# A nanobody against a DUF6894 domain

A leucine sits on a helix of this target among aspartates, glutamates and arginines, forming a small hydrophobic patch with the valine next to it. The target is a DUF6894 domain-containing protein from Salinarimonas, and the binder is a nanobody. All structures and binding effects described here are computed predictions, not laboratory measurements.

Target sequence: MPVYYFHIRSERGVHPDTEGVRLADGEAVRREAIDRALVEMSEGAKHDEDRMRWMFDVRDDADRPVLSFPFADAIPAG

Starting nanobody: EVQLVESGGGLVQAGGSLRLSCAASGFTISSAIMTWYRQAPGKEREWVAAIIGEGFANYADSVKGRFTISRDNSKNTVYLQMNSLKPEDTAVYYCNVLRKISRYSYKRYWGQGTQVTVSS

A model of the two together, with the target as the first chain:
């Protein structure tokens, strides 16, 4: 399975993912982005930090862009 | 140690109902995003449902209106109520949590699964 890197971009800059994660395909990548965004926003809320404007810049192991995922897109319509 | 233990699977006729349980230990489910996945023989694992923070739930289109995810924080347990079951719902059902283990790292934990078999 390919390895993908989920870098975080925010107004504070870039927080690189140096570990990566093995995922089967693009559907799995998008699902992982949703899951991680929800975790990050939940962690932010515990510390009075609104992470709604953060995003993932997902890259493959050749540093090619795969997905640009704003955290707000993880929120279910309500 | 984080552990997830699924139970409640079994054999049921089409149109029937089952309730799956996922008992969690090593963390508190009220602060986590808990997810059900399923895997039918010869198929890729499929996302089914998730319950988020303050009780928001989200479902795959194939189960929406038939399945309900819920939790009981006092028992640290997540449930999947499955109604109007169809043969295509036959799969091993897995409970899952994604946890942030450091500022830079995540770990995904899986249960061992519980078999659901829906006969015609």
């Amino acid at each position: 399975m390919p390895v993908y890197y989920f870098h975080i971009r925010s107004e504070r800059g870039v927080h690189p993912d140096t570990e990566g994660v093995r995922l089967a395909d693009g559907e799995a990548v998008r699902r992982e982005a949703i899951d991680r965004a929800l975790v990050e926003m939940s962690e932010g809320a515990k510390h009075d930090e609104d992470r709604m404007r953060w995003m993932f810049d997902v890259r493959d192991d050749a540093d090619r862009p795969v997905l640009s995922f704003p955290f707000a897109d993880a929120i279910p319509a309500g | 140690e984080v552990q997830l233990v699924e139970s409640g699977g079994g054999l049921v006729q089409a149109g029937g109902s089952l309730r799956l349980s996922c008992a969690a230990s090593g963390f508190t489910i009220s602060s986590a995003i808990m997810t059900w996945y399923r895997q039918a023989p010869g198929k890729e694992r499929e996302w089914v449902a998730a319950i988020i923070g303050e009780g928001f739930a989200n479902y795959a289109d194939s189960v929406k209106g038939r399945f309900t995810i819920s939790r009981d924080n006092s028992k640290n347990t997540v449930y999947l109520q499955m109604n109007s079951l169809k043969p295509e719902d036959t799969a091993v059902y897995y409970c899952n949590v994604l946890r942030k283990i450091s500022r830079y790292s995540y770990k995904r934990y899986w249960g061992q699964g519980t078999q659901v078999t829906v006969s015609s």

Numbering runs sequentially along each chain rather than following an antibody scheme. The leucine and valine are target L38 and V39, with E32, D35, R36, E40 and E43 along the same helix and E19 in a nearby loop. Every substitution is made in the nanobody, and each mutant is compared with the parent, the best design up to that point.

## Aromatic residues along the helix

Y106W, in CDR3, is predicted to strengthen binding greatly and becomes the parent. The tyrosine lies against target R36, V39 and E40 and hydrogen-bonds to E40. Tryptophan gives up that bond but covers the same residues, perhaps more fully with its larger ring. The change also reaches CDR2, where binder I52 gains target V39 and S42 and binder F56 gains target L38, while binder Y104 loses target H15. The benefit may therefore lie partly in how the whole nanobody settles.

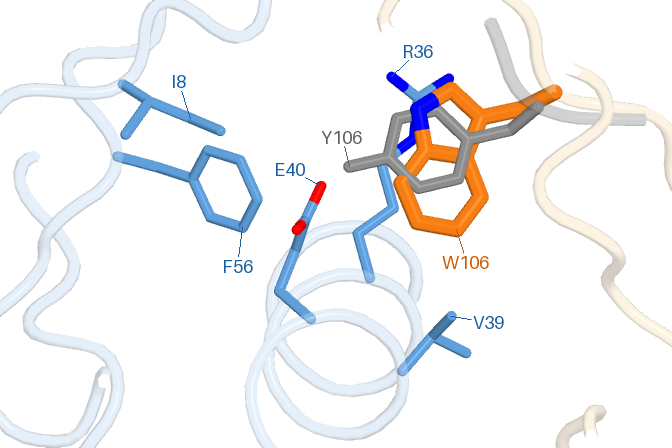
Y106W beside target R36, V39 and E40, with the old side chain gray, the new one orange and target residues blue. The close-ups each come from a single predicted structure, whose polar contacts are dashed; the description keeps to bonds found in a majority of the models.

F56N, in CDR2, comes out far behind in the prediction. The phenylalanine rests on target L38, I75 and P76, whereas asparagine makes no lasting contact, and binder K100 also loses its packing against target E43. A small polar amide is probably a poor cover for three nonpolar side chains. The phenylalanine stays.

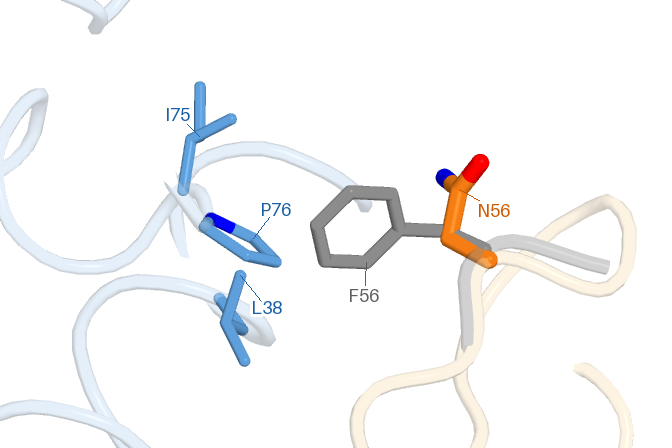
F56N with target L38, I75 and P76.

## CDR3 and the target loop

Y104G is predicted to bind better and is carried forward. The tyrosine only grazes target P16, D17 and E19, and glycine remains at the fringe of D17 and E19. No new contact explains the gain. Glycine may let CDR3 bend more comfortably, or it may simply remove a ring that has little to do.

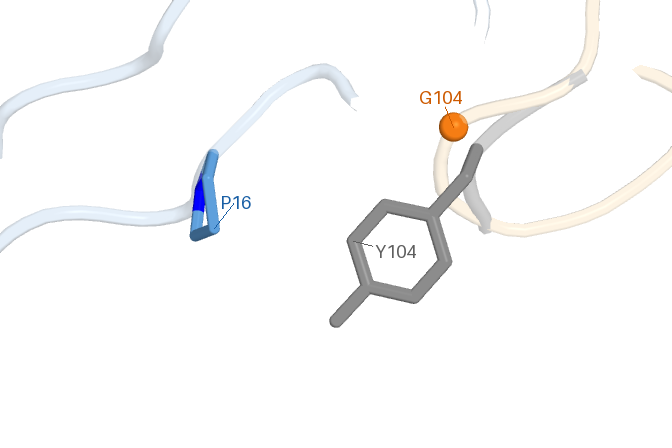
Y104G near target P16.

S105H leaves predicted binding about the same, so serine is kept. Serine hydrogen-bonds to target E19, and histidine preserves that bond while also leaning against the glutamate. The extra contact brings no evident benefit.

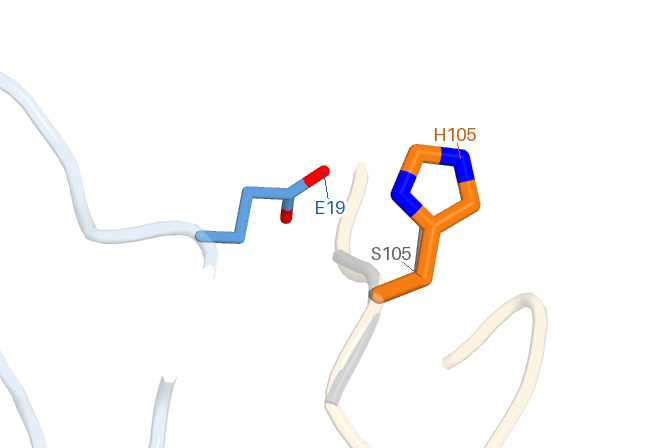
S105H beside target E19.

S105F is predicted to weaken binding and is set aside. Phenylalanine also leans against target E19, but it cannot supply the hydrogen bond. Since histidine is tolerated, the likely difficulty is a wholly nonpolar ring beside a carboxylate, more than the presence of a ring as such.

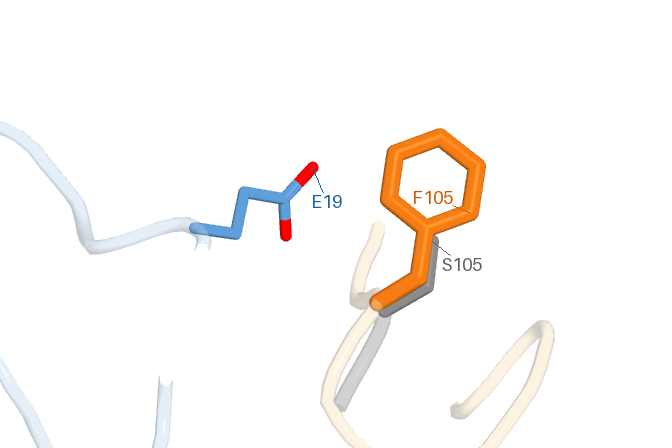
S105F beside target E19.

## The middle of the helix and its acidic flank

I33L, in CDR1, comes out ahead in the prediction and joins Y106W + Y104G in the parent. Isoleucine touches target D35, L38 and V39, while leucine touches only D35, so the contacts do not account for the improvement. Leucine branches farther from the backbone and may fit more easily among the neighboring side chains.

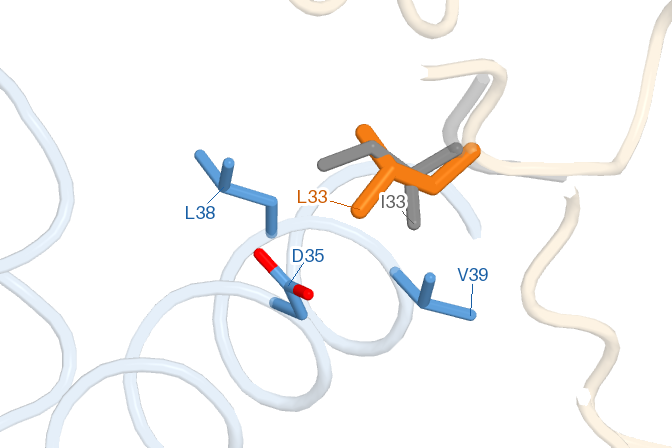
I33L with target D35, L38 and V39.

R108E, in CDR3, is predicted to destabilize the complex severely. Arginine forms salt bridges with target E32 and D35, and with glutamate in its place the model cannot position the nanobody reliably. A negative charge facing two carboxylates would be expected to turn attraction into repulsion. The parent keeps its arginine.

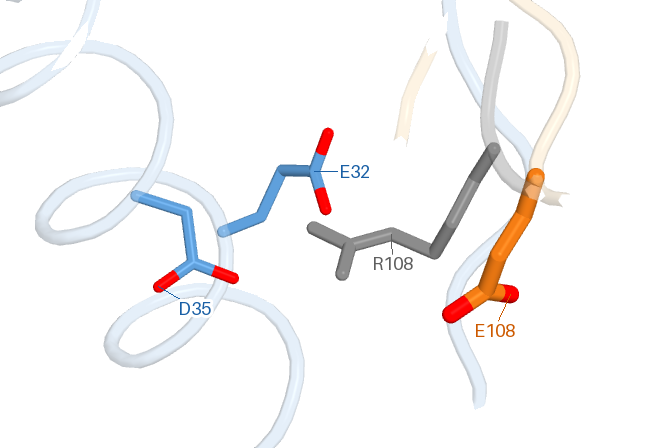
R108E, with the mutant overlaid on the parent's pose beside target E32 and D35.

I52L, in CDR2, makes little difference to predicted binding and is not adopted. Isoleucine meets target L38, V39 and S42. Leucine retains L38 and S42 but loses V39, and elsewhere binder S105 makes a hydrogen bond to target E19. Either aliphatic shape appears adequate for this patch.

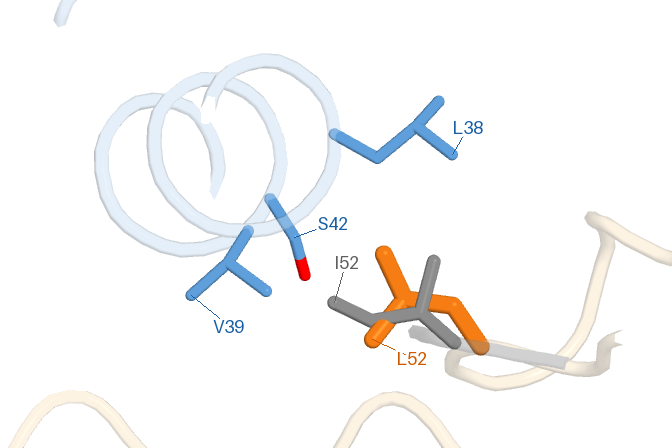
I52L with target L38, V39 and S42.

R108T is predicted to bind much worse and is discarded. The salt bridges to target E32 and D35 disappear, threonine finds no stable partner, and the nanobody shifts on the target. Threonine is neutral, so repulsion alone cannot explain both results at this position. The arginine's long reach and positive charge probably help hold the pose.

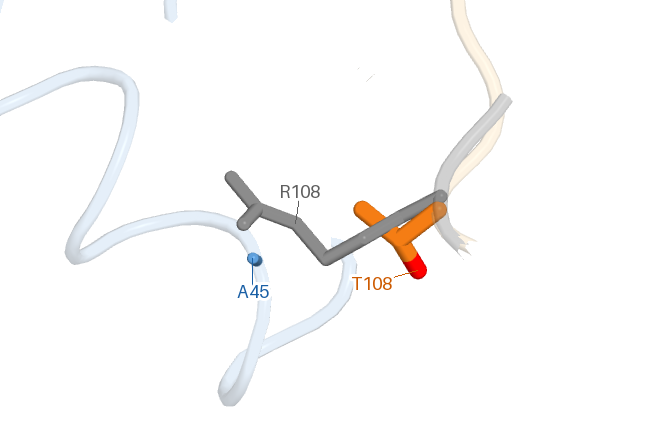
R108T near target A45, with the parent overlaid on the mutant's pose.

L33V falls far behind in the prediction, and leucine remains. Valine keeps the contact with target D35 and adds L38, but binder I52 loses target V39 and S42, and binder F56 loses target L38. Binder framework residue E44 also comes close to the like charge of target D25. The shorter side chain may change how CDR2 sits on the helix. Both valine and isoleucine touch more of the target than leucine yet fare worse, suggesting that fit matters more here than direct contact.

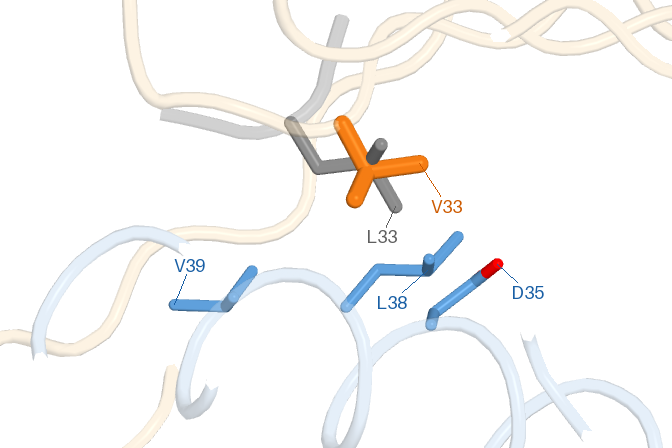
L33V with target D35, L38 and V39.

## CDR3 across the helix and loop

W106Y comes out about level in the prediction, and tryptophan is retained. In this parent, tryptophan lies against target R36, V39 and E40 and makes a backbone hydrogen bond with target E19. Tyrosine keeps R36 and recovers its hydrogen bond to E40. This reversal does not undo the large gain from Y106W, but the parent has since acquired Y104G + I33L. The advantage of tryptophan seems to depend on its surroundings, although neither substitution is isolated as the cause.

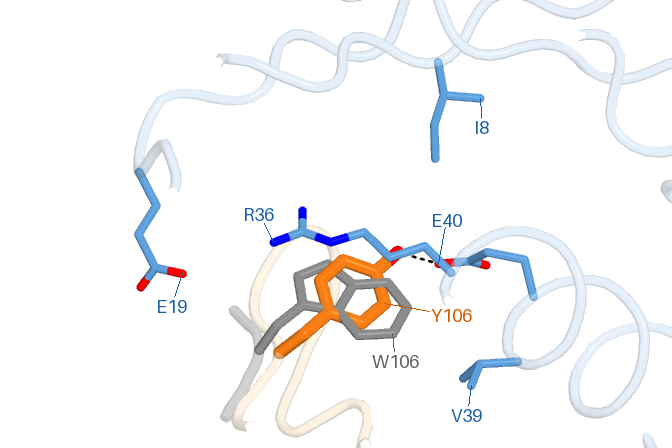
W106Y with target E19, R36, V39 and E40.

L98D, in CDR3, is predicted to weaken binding sharply and is dropped. Leucine rests against target D35 and R36, whereas the aspartate mutant has no dependable modelled pose. Charged side chains have nonpolar stems against which a leucine can sit. Aspartate probably forfeits that packing and brings a negative charge near target D35 and E32, a cost that the nearby R36 apparently cannot offset.

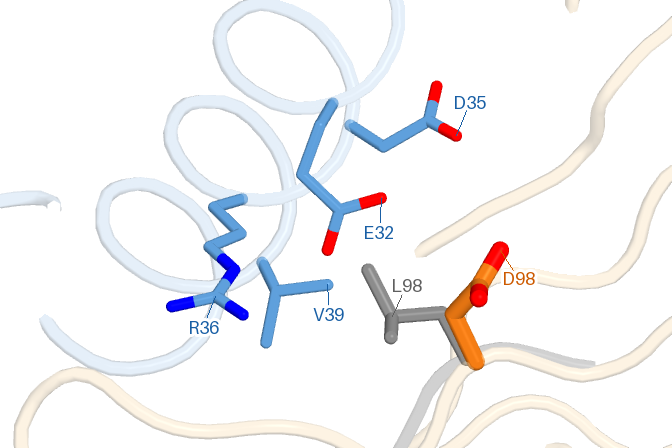
L98D, with the mutant overlaid on the parent's pose beside target E32, D35, R36 and V39.

S105N has no appreciable effect on predicted binding, so serine stays. In the current parent, serine only brushes target E19, and asparagine makes no consistent contact. The hydrogen bond seen earlier thus looks dispensable. Across the substitutions here, the polar residues are tolerated and only phenylalanine carries a predicted cost.

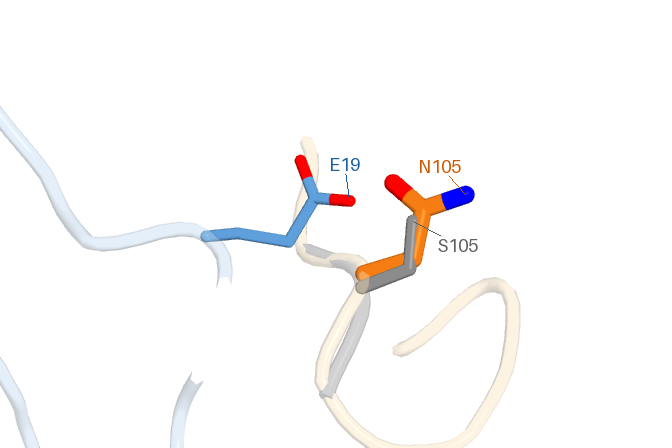
S105N near target E19.

## CDR2 and CDR1

N58S, in CDR2, is predicted to bind about as well as the parent, which is unchanged. Asparagine lies against target P76, and the shorter serine scarcely reaches it. This peripheral contact seems to contribute little.

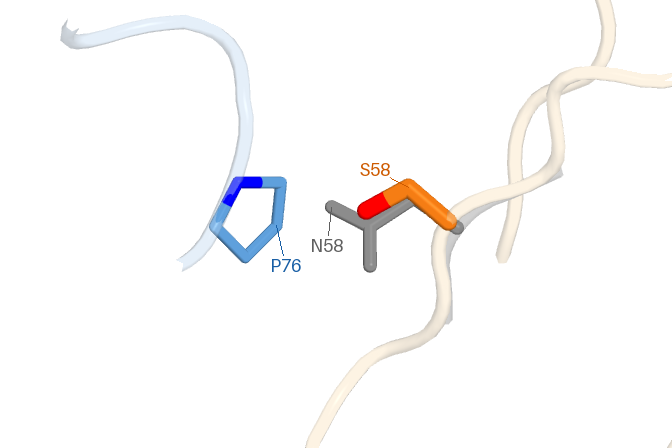
N58S beside target P76.

I52H is predicted to destabilize the complex and is not kept. Histidine holds none of the isoleucine's contacts with target L38, V39 and S42. Binder F56 also loses target L38, although binder L33 picks up target V39. Given that leucine is tolerated here, the flat, polar imidazole probably suits this largely nonpolar patch less well than an aliphatic side chain.

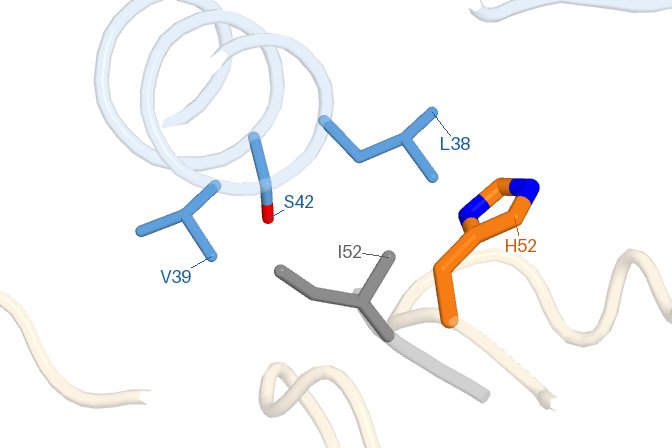
I52H with target L38, V39 and S42.

S30D, in CDR1, leaves the prediction essentially unchanged and is not carried forward. Serine lies just within reach of target K46, but aspartate forms no persistent contact with it or anything else. An opposite charge nearby does not guarantee a salt bridge.

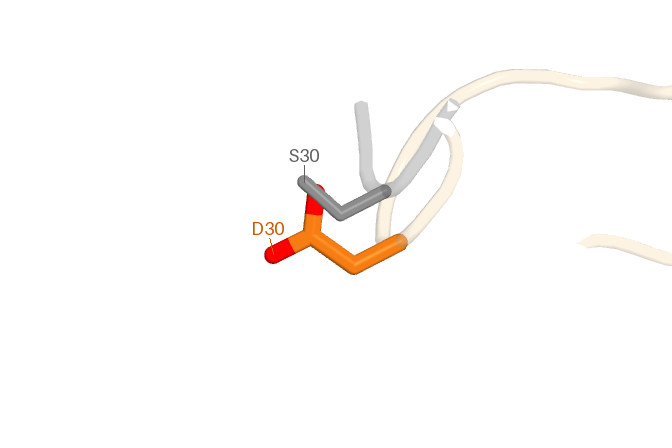
S30D, with no target residue close enough to be drawn.

## The complex as a whole

The best design is I33L + Y104G + Y106W. It is predicted to bind far better than the starting nanobody, and its interface is modelled with confidence.

Final nanobody: EVQLVESGGGLVQAGGSLRLSCAASGFTISSALMTWYRQAPGKEREWVAAIIGEGFANYADSVKGRFTISRDNSKNTVYLQMNSLKPEDTAVYYCNVLRKISRGSWKRYWGQGTQVTVSS

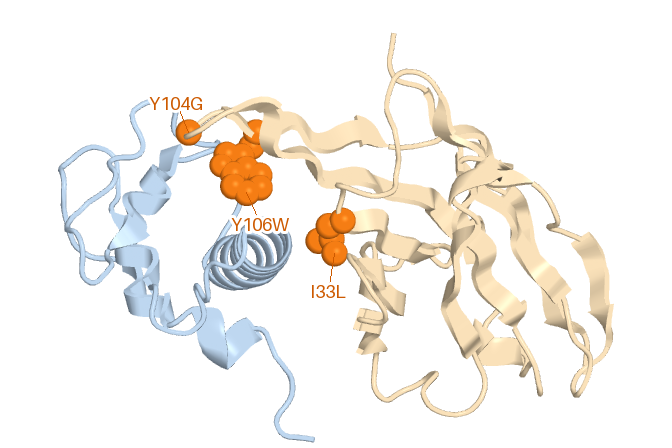
The final complex, with the target pale blue, the nanobody pale orange and the side chains that differ from the start shown as orange spheres.

The predictions favor a binder that covers the target's helix with nonpolar side chains and meets its acidic residues with positive charge. Binder R108 pairs with target E32 and D35, and L98 lies against target D35 and R36. Around target L38, the preferred residues are phenylalanine at binder position 56 and isoleucine or leucine at 52, with leucine at 33 beside target D35. Position 106 presents an aromatic ring to target R36, with tryptophan and tyrosine comparable in the final background.

Other modelled contacts remain untested by substitution: binder K100 forms salt bridges with target E40 and E43 while lying near the like-charged R51, binder R103 hydrogen-bonds to target H15, and framework W47 rests against target R31. At the margins, glycine is favored over tyrosine at binder position 104, and positions 30, 58 and 105 accept the polar replacements tried.

The predictions argue most strongly against losing the arginine at binder position 108, placing an acid at 98, trading the ring at 56 for a small polar group, or shortening 33 to valine. Histidine at 52 and phenylalanine at 105 carry smaller predicted costs and are also best avoided.